Stepwise changes to a minibinder for gibberellin 3-beta-dioxygenase 2

The surface covered by the binder consists of an exposed beta-strand edge, the largely hydrophobic sheet face beside it, and a proline-containing loop at the strand's end. It belongs to the Fe2OG dioxygenase domain of Arabidopsis thaliana gibberellin 3-beta-dioxygenase 2. Every structure and binding outcome here comes from computation, not experiment.

Target sequence: DFQGTQAVIQLNHYPKCPEPDRAMGLAAHTDSTLMTILYQNNTAGLQVFRDDVGWVTAPPVPGSLVVNVGDLLHILTNGIFPSVLHRARVNHVRSRFSMAYLWGP

Starting binder, 82 residues: LPKITLLKGTRTPTYQIDPDDPDKWAYAGNFEFRISPDITKEEIVKVVKELTKDYFRDPKDHKEMIKILKEFLPKLFKLLNQ

Structure prediction before any mutation:
Amino acid sequence: DFQGTQAVIQLNHYPKCPEPDRAMGLAAHTDSTLMTILYQNNTAGLQVFRDDVGWVTAPPVPGSLVVNVGDLLHILTNGIFPSVLHRARVNHVRSRFSMAYLWGP
Amino acid sequence: LPKITLLKGTRTPTYQIDPDDPDKWAYAGNFEFRISPDITKEEIVKVVKELTKDYFRDPKDHKEMIKILKEFLPKLFKLLNQ
């Protein structure tokens, strides 16, 4: 662990939505952390932005963690590790839960 | 000295399930907890379970969230070598 940092567990719940195009999921953003470790349950919905193609679905691997580089690590590494623009979508089939570990100052 | 502190707990209405009943909204929830390095997975689950129980009207949904937390924490702790 780096000195002078804190760790936060974040829990998000998004109910299933009969009209997902009209409901707020999690808007596009980068994380302001050093690093974010994300766990999604049984429902895909994470999308990442790729410069050459636009928004793509992150590959759903059941039980896996997604590690996102945050803005602060991007800055501290002088751009070697780009931070990841990402968003989350709701759906009409089931609720979406996400759990995250947010690590940084 | 607490090992875990609630930083944020919000409920946001997303859509009205029944337009004639103001108690029939669907809510999104966002909760953030600061944790100390020496906290155990069991301590996290206990506090999160207690402090999020009233967010869900249906106990099945709360149980599902806690189940997912219990899946996440061992994976997280293993990755962090804790």

The binder's second strand pairs with the target's edge, with binder Gly29, Phe31, Phe33 and Ile35 making backbone hydrogen bonds to target His13, Leu11, Ile9 and Ala7. Its second helix lies across target Tyr39, Phe97, Met99 and Tyr101. Each step is made on, and compared with, the working design, meaning the best one so far.

Step 1 changes binder glycine 29 to leucine, where the second strand pairs with target His13. Predicted binding stays about the same, and glycine is kept. Leucine preserves the backbone hydrogen bond, which needs no side chain, and adds no packing of its own.

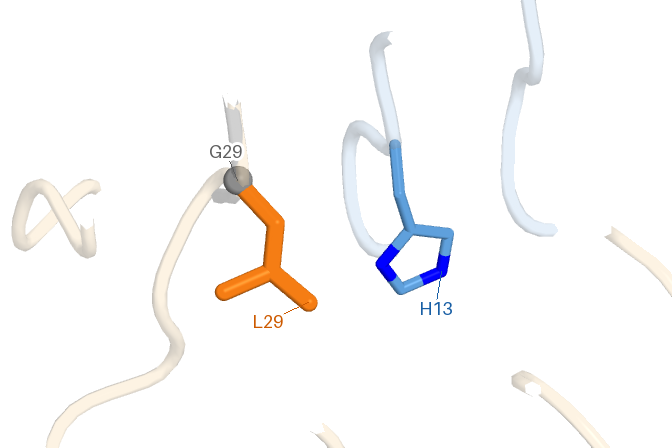
Glycine 29 to leucine beside target His13, with the old side chain in gray, the new one in orange and target residues in blue. Here and below, any dashes link polar atoms that lie close in one sampled model; the description keeps to bonds found in a majority of the models.

Step 2 changes threonine 14 to isoleucine in the binder's first strand and alanine 26 to leucine in its second. Thr14 only grazes target Pro15, while Ala26 rests against it. The pair is expected to help, and both enter the working design. Ile14 now packs against target Pro15 and Leu26 against target Cys17, while binder Tyr15 moves its hydrogen bond from the target's Lys16 backbone to Glu19. Larger nonpolar side chains probably cover this loop better, though neither change can be credited alone.

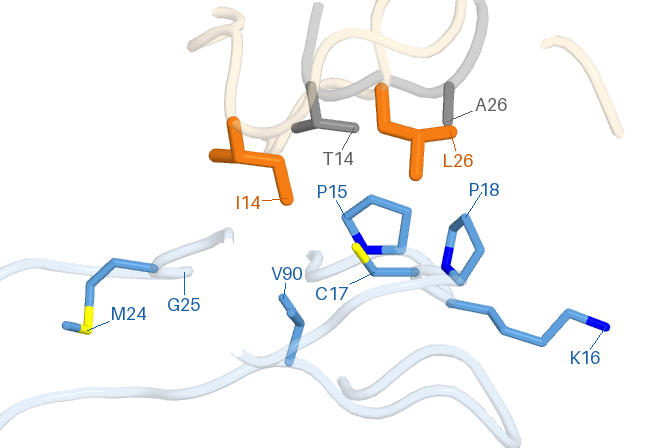
Threonine 14 to isoleucine and alanine 26 to leucine, near target Pro15, Lys16, Cys17 and Pro18.

Step 3 changes binder alanine 28 to serine, a second-strand position in faint contact with target His13, Tyr14 and Pro15. This is expected to make little difference, so alanine stays. Serine touches Tyr14, but its hydroxyl finds no hydrogen bond on the target, which may be why nothing is gained.

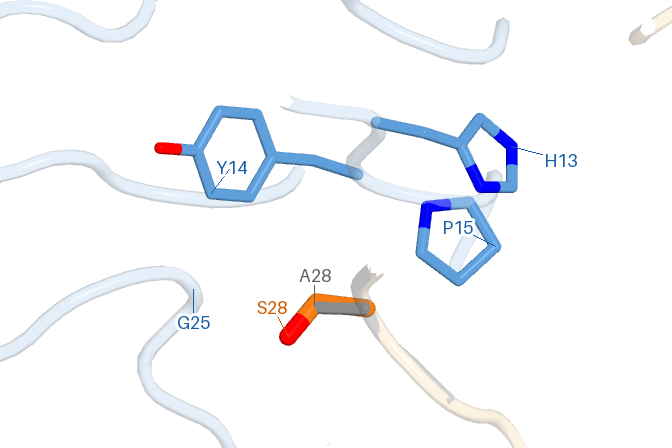
Alanine 28 to serine, with target His13, Tyr14, Pro15 and Gly25.

Step 4 changes binder isoleucine 14 to valine, shortening a side chain that lies on target Pro15. The prediction is essentially level, and isoleucine remains. Valine contacts the target's Pro15, Met24 and Leu26 and forms a backbone hydrogen bond with Met24. The added contacts bring no evident advantage, and either branched nonpolar residue seems to suit the loop.

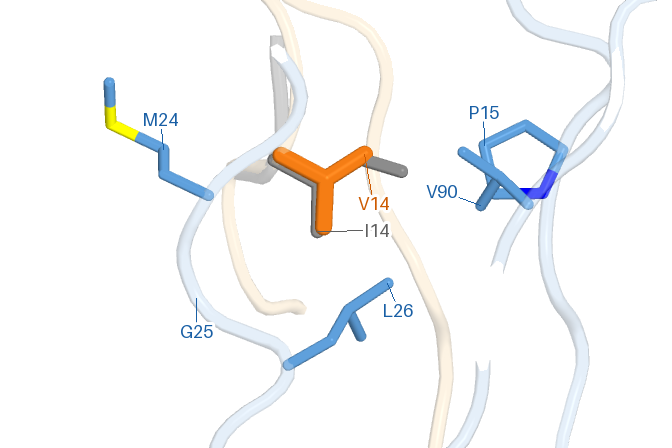
Isoleucine 14 to valine, among target Pro15, Met24, Gly25 and Leu26.

Step 5 changes methionine 65 to phenylalanine in the binder's second helix, where it meets target Leu11 and Phe97. The change is expected to help and is carried forward. Phe65 keeps both partners and also reaches target Met99. A broad, rigid ring plausibly fills this hydrophobic patch better than a flexible chain. Contacts also shift along the target's edge, where binder Leu7 gains Val8 and binder Phe31 stops packing against Leu11.

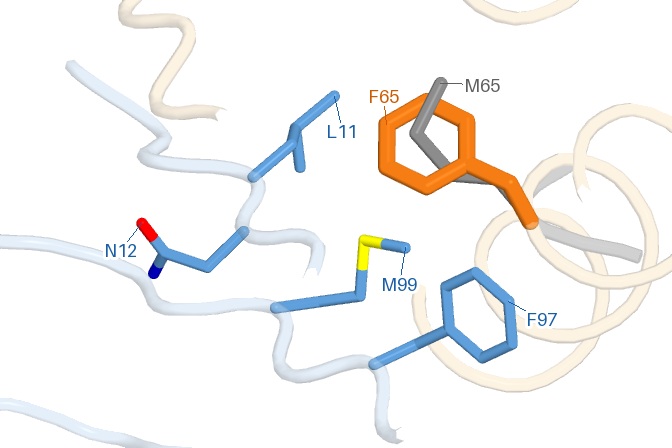
Methionine 65 to phenylalanine, with target Leu11, Phe97 and Met99.

Step 6 changes aspartate 61 to histidine and leucine 69 to aspartate, both in the binder's second helix. Asp61 hydrogen-bonds to target His13 and Ser95 and touches Phe97, while Leu69 sits on target Leu11 and Met99. Together they are expected to hurt badly, and neither is kept. His61 only brushes His13, Asp69 has no lasting target contact, and binder Phe65 loses target Leu11 and Phe97. A charge in a hydrophobic patch is probably costly, as are the lost hydrogen bonds, but their shares cannot be separated.

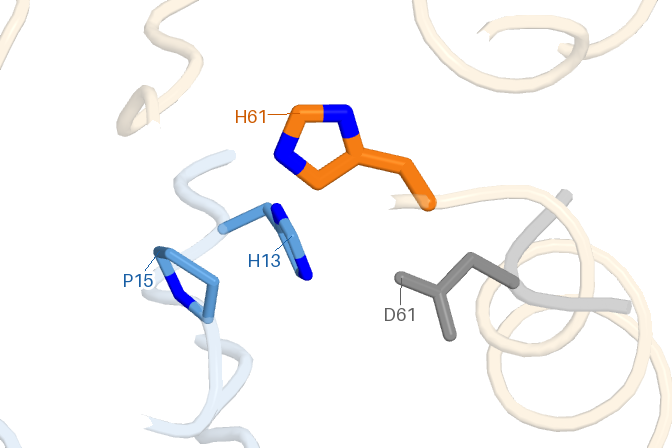
Aspartate 61 to histidine near target His13 and Pro15, with the old binder superimposed on the new pose.

Step 7 changes binder asparagine 30 to lysine and leucine 80 to alanine. Asn30, on the pairing strand, touches target Gln10 and hydrogen-bonds to Asn12. Leu80, at the end of the second helix, contacts target Phe2 and Tyr101. The expected effect is neutral, and the working design stands. Lysine retains only the Gln10 contact and alanine makes no steady one, suggesting that the lost interactions contribute little.

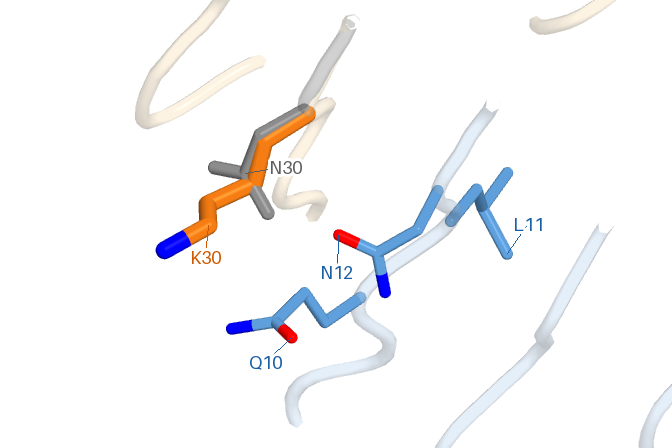
Asparagine 30 to lysine, opposite target Gln10, Leu11 and Asn12.

Step 8 changes binder alanine 28 to threonine and glycine 29 to leucine. Ala28 now lies against target Tyr14, and Gly29 pairs with target His13. The combination is expected neither to help nor to hurt and is set aside. Thr28 adds target Gly25 and Leu29 packs against His13, but binder Tyr55 loses its hold on that histidine. Gains and losses may cancel.

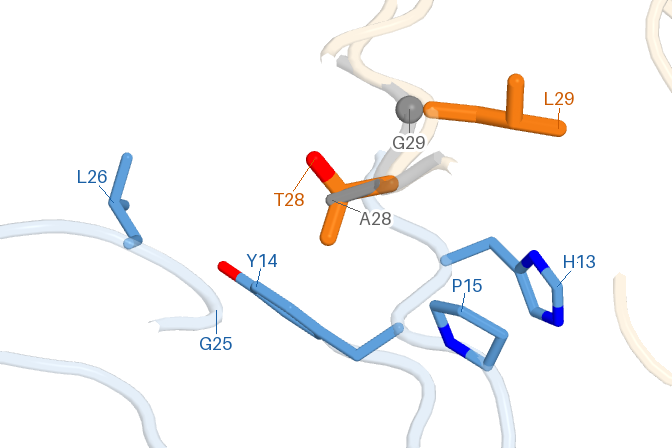
Alanine 28 to threonine and glycine 29 to leucine, with target His13, Tyr14 and Gly25.

Step 9 changes binder glycine 29 to threonine, again at the backbone pairing with target His13. Threonine is expected to hurt, so glycine stays. The pairing survives without new packing from this residue, while hydrogen bonds from binder Tyr55 to target His13 and binder Arg34 to target Gln6 disappear. A branch close to the backbone may disturb how the binder sits.

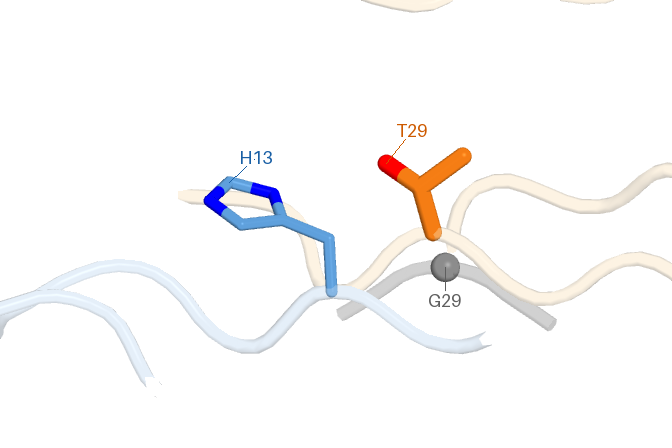
Glycine 29 to threonine, next to target His13.

Step 10 changes phenylalanine 65 to methionine and isoleucine 68 to leucine in the binder's second helix. Phe65 covers target Leu11, Phe97 and Met99, and Ile68 lies among target Tyr39, Asn41, Phe97 and Met99. These changes are expected to hurt and are dropped. Met65 no longer reaches Met99, while Leu68 keeps the old partners and adds target Gln40. Undoing step 5 could explain the decline, leaving leucine's own effect unclear.

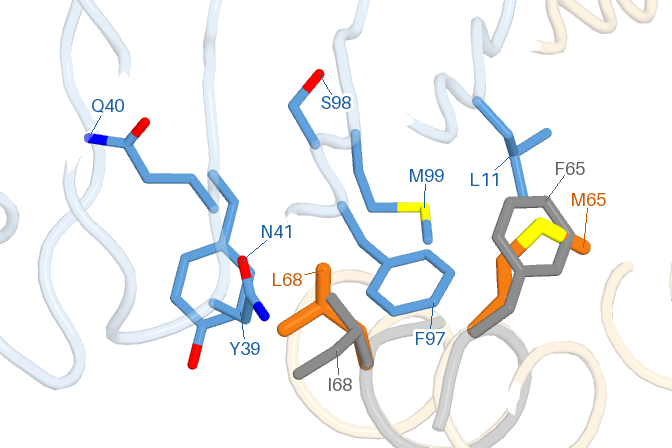
Phenylalanine 65 to methionine and isoleucine 68 to leucine, over target Leu11, Tyr39, Phe97 and Met99.

Step 11 changes only binder isoleucine 68 to phenylalanine, at the same site among target Tyr39, Asn41, Phe97 and Met99. Here the ring is expected to hurt, and isoleucine is retained. Phe68 adds target Gln40, but binder Asp61 and Arg34 lose their hydrogen bonds to target His13 and Gln6. The site may already be full, so that extra bulk shifts other parts of the interface.

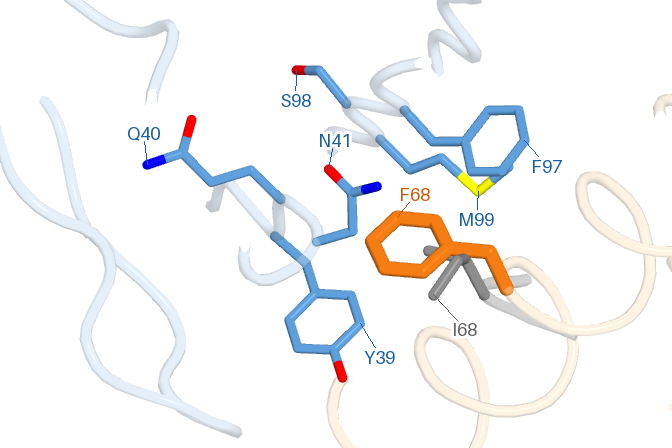
Isoleucine 68 to phenylalanine, with target Tyr39, Gln40, Asn41, Phe97 and Met99.

Step 12 changes tyrosine 15 to phenylalanine in the binder's first strand. Tyr15 lies along target Cys17, Pro18 and Glu19 and hydrogen-bonds to the last. Removing the hydroxyl is expected to help, and Phe15 joins the working design. The ring keeps those packing partners and adds target Ala23, while binder Ile14 gains target Gly25. An exposed hydrogen bond competes with water, so it may be worth less than a closer nonpolar fit.

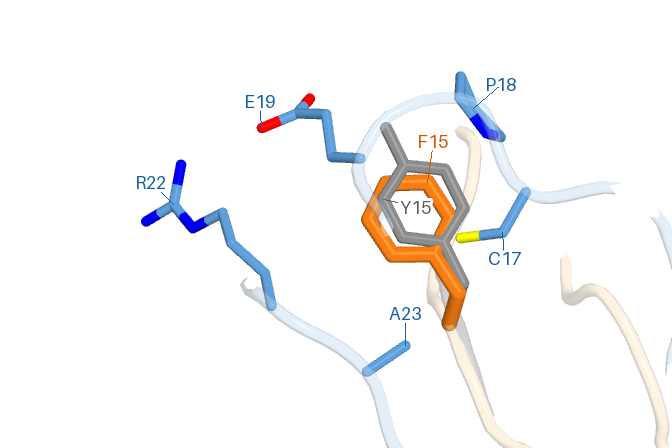
Tyrosine 15 to phenylalanine, beside target Cys17, Pro18, Glu19 and Ala23.

Step 13 changes binder glutamate 32 to leucine on the pairing strand, where it touches and hydrogen-bonds to target Gln10. No real change in binding is expected, and glutamate stays. Leucine lies against target Val8 and Gln10, apparently trading a polar interaction for packing of similar value.

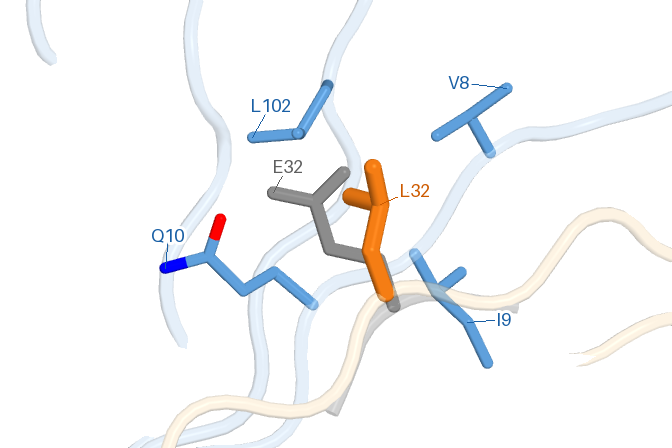
Glutamate 32 to leucine, across from target Val8, Ile9 and Gln10.

Step 14 changes binder glycine 29 to leucine in the current working design, where glycine still pairs with target His13. This time it is expected to hurt and is not adopted. Leu29 keeps the bond and packs against His13, while binder Leu7, Asn30 and Pro37 lose packing with target Val8, Gln10 and Gln6. The changes accepted along the way may leave less freedom to accommodate a side chain that was tolerated earlier.

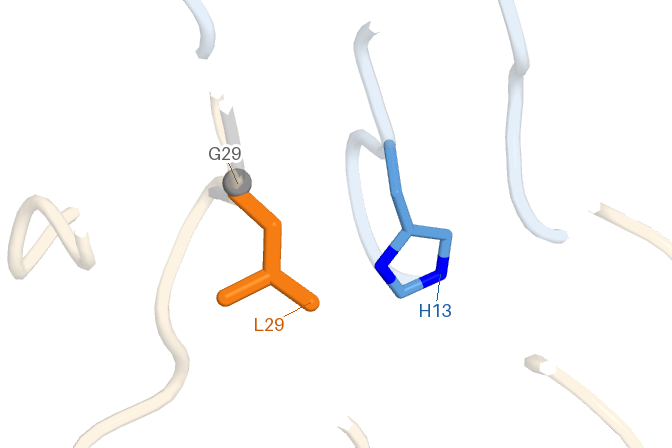
Glycine 29 to leucine, shown with target His13.

Step 15 changes tyrosine 55 to threonine in the binder's first helix. Tyr55 both packs against target His13 and hydrogen-bonds to it. The shorter residue is expected to hurt, so tyrosine remains. Thr55 has no stable contact with the target, probably because its hydroxyl cannot span the distance that the ring bridges.

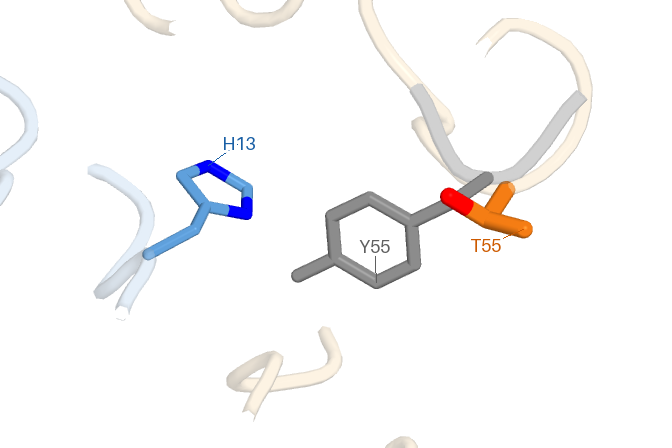
Tyrosine 55 to threonine, with target His13.

Step 16 changes binder glycine 29 to proline, opposite its backbone partner, target His13. Proline is expected to hurt and is discarded. The model retains a backbone bond and adds packing on His13, but binder Leu7, Ile14 and Asn30 lose target Val8, Gly25 and Gln10. Proline has a constrained backbone and no amide hydrogen, which likely suits this strand poorly.

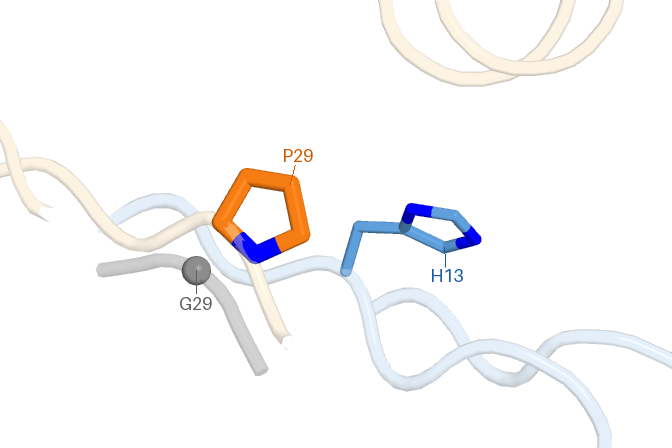
Glycine 29 to proline, alongside target His13.

Step 17 changes binder glycine 29 to tyrosine at the same pairing with target His13. It is expected to hurt severely, and the working design keeps glycine. Tyr29 holds the backbone bond and touches His13, while binder Leu7, Ile14 and Asn30 lose the same contacts as with proline. Crowding by the large ring is plausible, though the contacts do not explain the size of the drop.

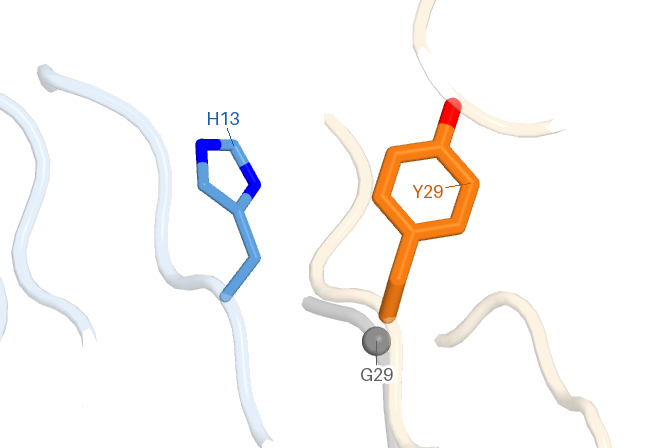
Glycine 29 to tyrosine, next to target His13.

The best design overall is the working design from step 12, carrying threonine 14 to isoleucine, tyrosine 15 to phenylalanine, alanine 26 to leucine and methionine 65 to phenylalanine. It is predicted to bind far better than the start, and its interface is modelled with confidence.

Final binder: LPKITLLKGTRTPIFQIDPDDPDKWLYAGNFEFRISPDITKEEIVKVVKELTKDYFRDPKDHKEFIKILKEFLPKLFKLLNQ

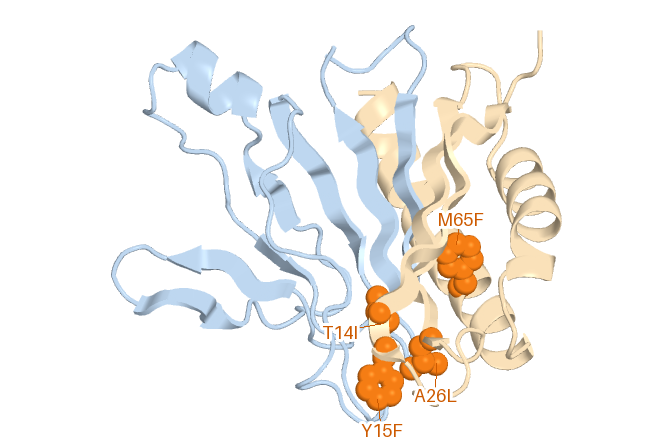
The whole final complex, with the target in pale blue, the binder in pale orange and side chains that differ from the start as orange spheres.

Against this target, the predictions favor a binder that pairs with the exposed strand through the backbone of positions 29, 31, 33 and 35 and covers the neighboring surfaces with nonpolar side chains. On the patch around target Leu11, Phe97 and Met99, they favor binder Phe65 flanked by aliphatic Ile68 and Leu69. At the target loop from Pro15 to Gly25, they favor isoleucine or valine at binder position 14 together with leucine at 26, and phenylalanine at 15. Around target His13, they favor glycine at binder position 29 and the long reach of Tyr55, with Asp61 a likely further hydrogen-bonding partner.

Binder positions 28, 30, 32 and 80 appear tolerant of the replacements tried. The predictions argue against replacing Gly29, shortening Tyr55, placing a ring at 68, or combining a charge at 69 with the loss of Asp61. An added contact is not enough to improve predicted binding, so each side chain is best judged together with what it displaces elsewhere.